Researcher: The target is a DUF3168 domain-containing protein, with this sequence: MGAEEAITTALNSFFTMFDVPVYPEDSVPPGSSLPYITVKLVIPKGFDESSTFHARLWYPVDGGKLPLIRKADEIRAAIGDWLTIECEGGAILLCAGNPWAQPMGNPPEKYLCTYLIFDVTSFVV

The starting minibinder is: SRPPAERREFRKTPEGKLMQEKMAIVYRKAEAEKAQAARALALVEAHGKGDKDAEGRRLNHQYRRAKQKAENLLKIYDIFGAQL

Modeller: Every structure described here, and every gain, loss or lack of effect, is a computational estimate rather than a measurement.

Researcher: The first candidate has K22L, in the binder's second helix. How does it fare?

Modeller: It is expected to make little difference, so the start remains the running best. Leucine keeps lysine's contact with target F47 and adds V125. Binder K29 gains a salt bridge to target D48, but binder M23 and V26 lose contacts, which may offset the gains.

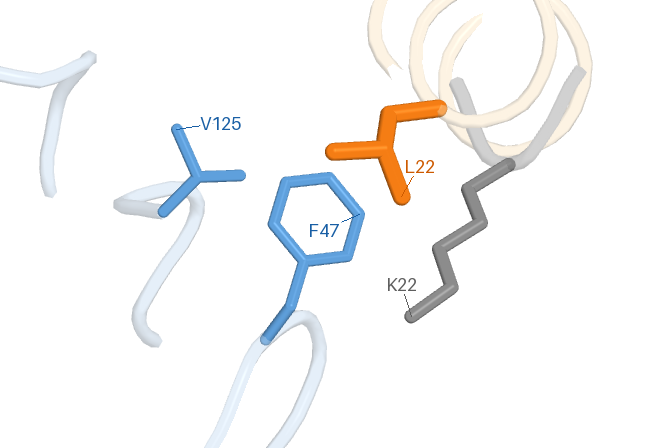
K22L is shown with the old side chain gray, the new one orange, and target F47 and V125 blue. Dashes in these pictures mark polar contacts in a single prediction; the description keeps to bonds found in a majority of the models.

Researcher: What about V26R, one turn along that helix?

Modeller: That is expected to hurt, and valine stays. It rests against target D48. Arginine might seem a natural partner for that acid, but this candidate cannot be placed reliably on the target, so crowding by the longer side chain is only a guess.

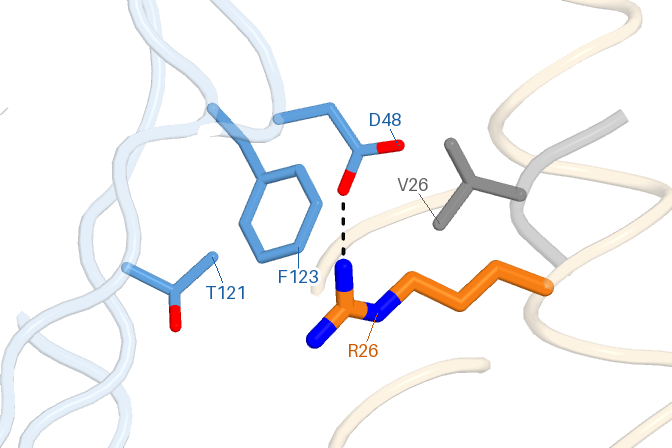
V26R is shown with target D48, T121 and F123.

Researcher: And Q68S, in the third helix?

Modeller: This change is expected to help greatly, and it enters the running best. Glutamine lies against target W82, whereas serine touches D81, and binder N72 gains a hydrogen bond to target T84. The smaller side chain may let the helix settle better against that strand.

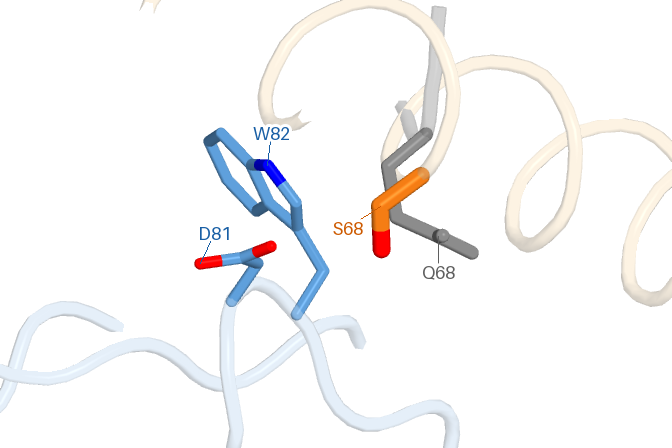
Q68S appears beside target D81 and W82.

Researcher: What does F80L do, further along the same helix?

Modeller: It too is expected to help a great deal, and is carried forward with Q68S. Phenylalanine contacts target G90, while leucine meets F47 in another loop. Binder I25 and V26 also reach F47 as binder M19 and M23 leave it. Leucine plausibly lets the two helices fit more snugly around that aromatic ring.

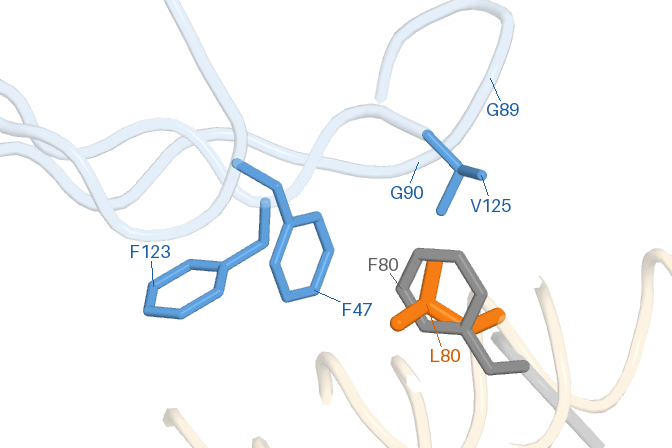
F80L is shown among target F47, G89, G90, F123 and V125.

Researcher: Suppose R65H and Q83L come together, both in the third helix.

Modeller: The pair is expected to be neutral and is not kept. Histidine gives up arginine's contacts with target D81 but stays against W82, adding a hydrogen bond there. Leucine touches target G89 just as glutamine does. Binder I25 loses target F47, with no evident net cost.

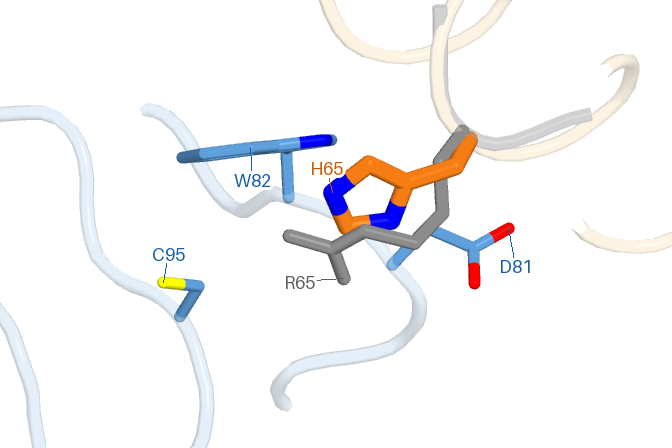
R65H is shown with target D81, W82 and C95.

Researcher: How about Q36E, in the second helix?

Modeller: No real effect is expected, and the running best stands. Neither side chain has a lasting contact with the target, so the added charge probably sits too far away to matter.

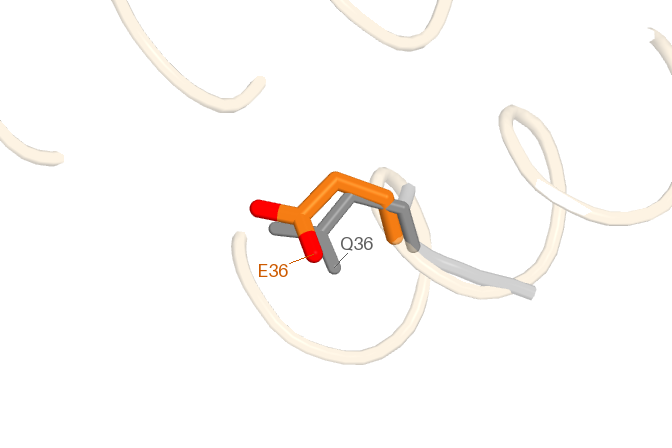
Q36E is shown with no target residue near enough to draw.

Researcher: What happens with K22V and N72L together?

Modeller: They are expected to hurt badly, and both are dropped. Binder K22 lies against target F47 and V125, while binder N72 touches target W82 and L93 and hydrogen-bonds to T84, including its backbone. Leucine's side chain cannot make those bonds, which is a plausible cause. However, the candidate has no dependable bound arrangement, and neither change is isolated.

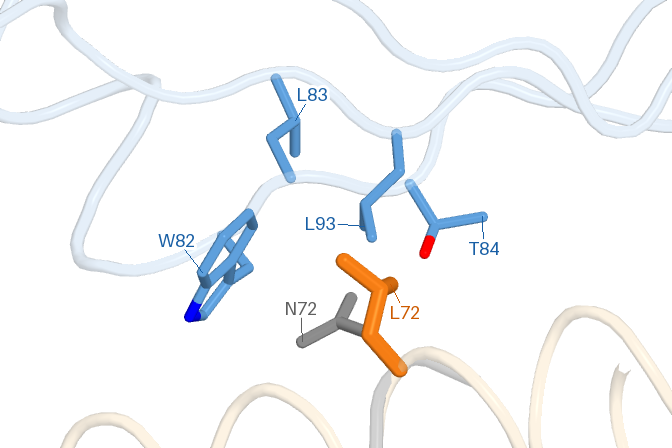
N72L is overlaid on the earlier design's pose, with target W82, L83, T84 and L93.

Researcher: And M19I with K22R, both in the second helix?

Modeller: These are expected neither to help nor to hurt, so the running best is unchanged. Arginine preserves lysine's contacts with target F47 and V125, as suits a similarly long side chain. Isoleucine loses methionine's steady contact with V125, while binder Q83 gains a hydrogen bond to the backbone of target G89.

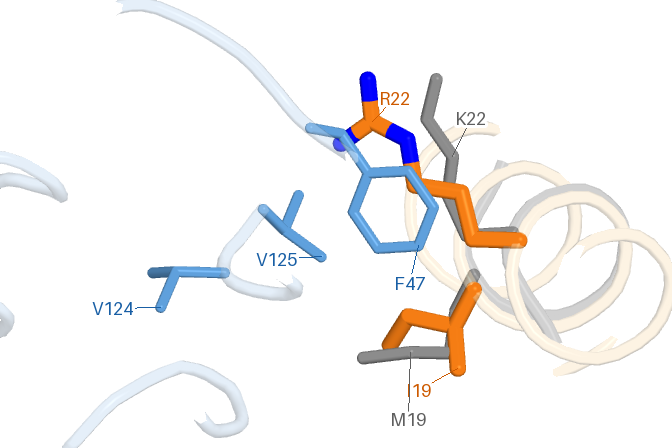
K22R and M19I appear with target F47, V124 and V125.

Researcher: What is the prediction for R65K?

Modeller: Little change is expected, and arginine stays. Lysine loses the contacts with target D81 but retains both the packing and the backbone hydrogen bond with W82. That suggests this position's link to D81 is dispensable.

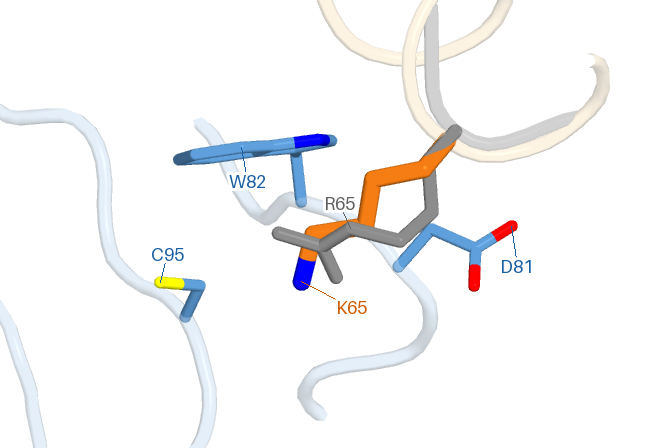
R65K is shown beside target D81, W82 and C95.

Researcher: How does K22D combined with R65V compare?

Modeller: It is expected to hurt severely and is set aside. Aspartate only grazes target F47 and loses V125. Binder I25 and V26 also lose F47, and binder K29 stops packing against target D48. Valine keeps target W82, much as lysine does at that position. A short acid beside a hydrophobic patch is therefore the likelier culprit, though the pairing leaves that unproven.

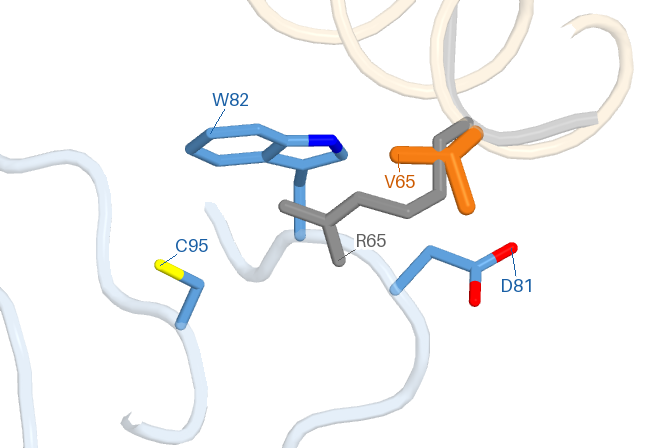
R65V appears with target D81, W82 and C95.

Researcher: What about I25V, in the second helix?

Modeller: The expected effect is negligible, so isoleucine remains. Valine is one carbon smaller but still reaches target F47, and either branched hydrophobic side chain appears sufficient.

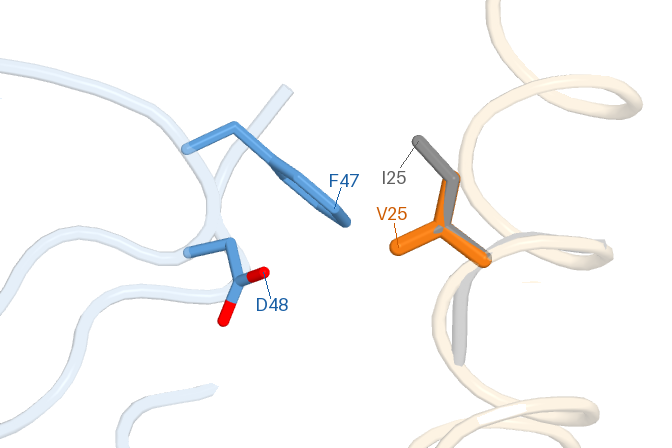
I25V is shown near target F47 and D48.

Researcher: And Q83R, near the binder's C terminus?

Modeller: It is expected to leave things level and is not adopted. Arginine keeps glutamine's contact with target G89, adding a salt bridge to E86 and a hydrogen bond to the backbone of C87. The contacts do not explain why these additions bring no benefit.

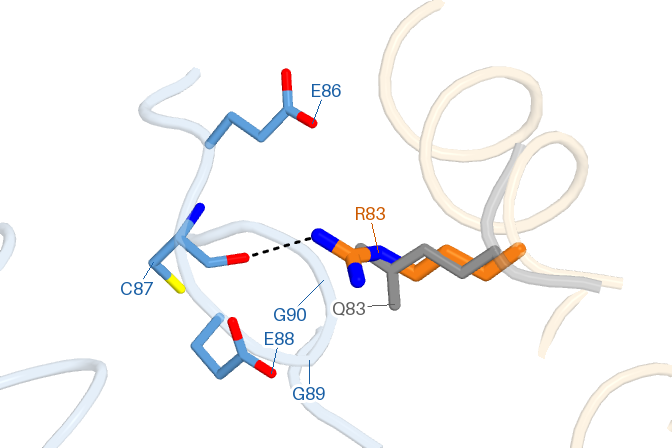
Q83R is shown with target E86, C87, E88, G89 and G90.

Researcher: What does L80I do?

Modeller: Neither help nor harm is expected, and leucine stays. Isoleucine maintains the contact with target F47 and also reaches V125. This spot seems to accept either shape of a medium-sized aliphatic side chain.

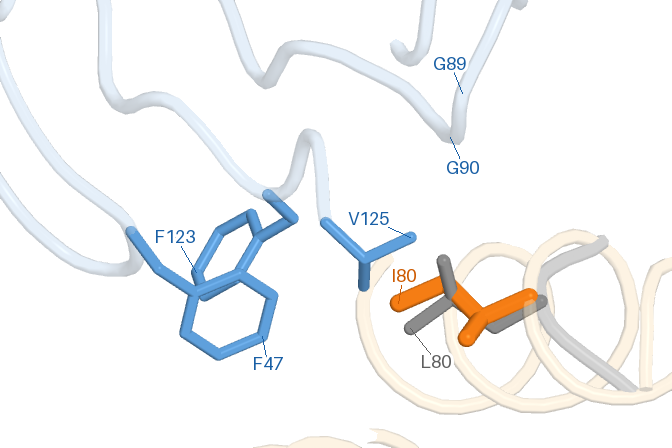
L80I appears among target F47, G89, G90, F123 and V125.

Researcher: How about L73D, in the third helix?

Modeller: That is expected to hurt a great deal, so leucine is retained. It sits against F123 on a target strand, whereas aspartate holds no steady contact. Binder K29 also loses F123, and binder I25 loses target F47. A carboxylate is costly to remove from water and probably cannot replace leucine against an aromatic ring, despite some new contacts elsewhere.

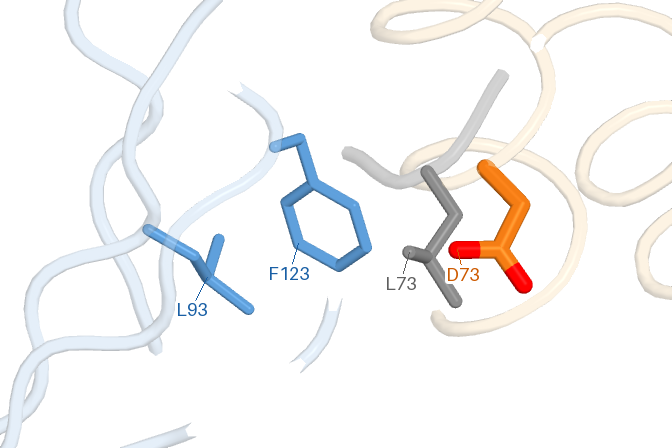
L73D is shown with target L93 and F123.

Researcher: What about R11M, in the first helix, together with M19I?

Modeller: This pair is expected to help, and both join the running best. Binder position 11 has no stable target contact before or after, and isoleucine touches target V125 as methionine does. Elsewhere, binder L18 reaches target V125, binder I79 reaches target A91, and binder Q83 hydrogen-bonds to the backbone of target G89. Each of those gains also appears in neutral candidates, so the contacts give no clear explanation, and neither change earns the credit alone.

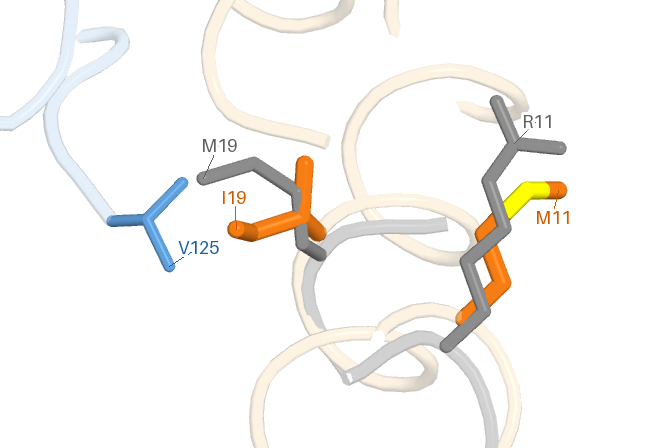
M19I and R11M are shown with target V125.

Researcher: And R65K with Q83L on that design?

Modeller: They are expected to have no appreciable effect and are left out. Lysine again keeps target W82 while losing the hydrogen bond to D81. Leucine stays against target G89 without glutamine's hydrogen bond, and binder I25 loses target F47. Neither bond appears essential.

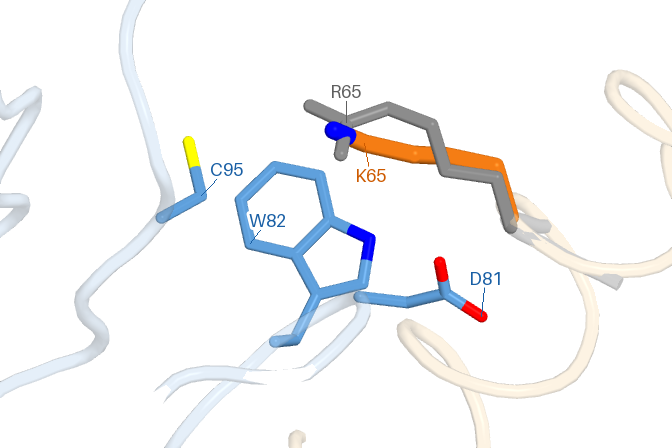
R65K appears alongside target D81, W82 and C95.

Researcher: Which design comes out best overall?

Modeller: The one carrying R11M, M19I, Q68S and F80L. Together these changes are expected to help greatly relative to the start, and the interface is predicted with confidence. Its sequence is: SRPPAERREFMKTPEGKLIQEKMAIVYRKAEAEKAQAARALALVEAHGKGDKDAEGRRLNHQYRRAKSKAENLLKIYDILGAQL

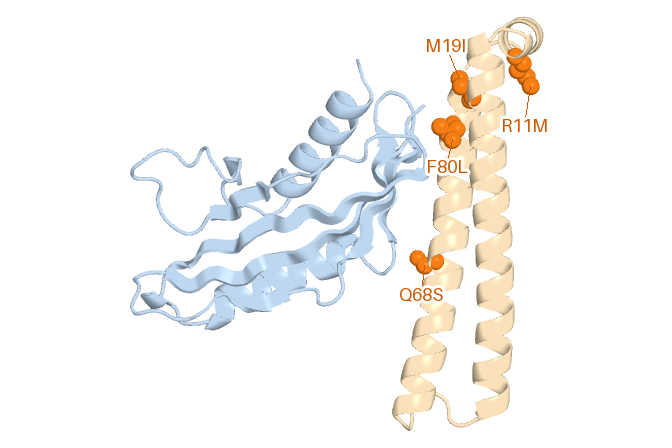
The whole final complex is shown with the target pale blue, the binder pale orange, and side chains that differ from the start as orange spheres.

Researcher: So what does this target want from a binder?

Modeller: The predictions favor two helices covering the hydrophobic patch of target F47, F123 and V125. Binder L18, I19, I25, V26, L73 and L80 supply aliphatic side chains there, joined by K22, where leucine or arginine also appears acceptable. Binder I76 and I79 extend the cover toward target A91, with I76 also meeting L93.

Along the target's W82 and T84 strand, the favored design has a small serine at binder position 68 and a hydrogen-bonding asparagine at 72. Binder K29 and R64 form salt bridges with target D48 and D81 respectively, though no candidate tests them. Binder positions 36, 65 and 83 tolerate some variation, and extra polar contacts at 83 bring no predicted gain.

The predictions argue against aspartate at binder position 73, arginine at 26, glutamine at 68 and phenylalanine at 80. With less certainty, because the changes come in pairs, they also discourage aspartate at 22 and giving up the hydrogen bonds at 72.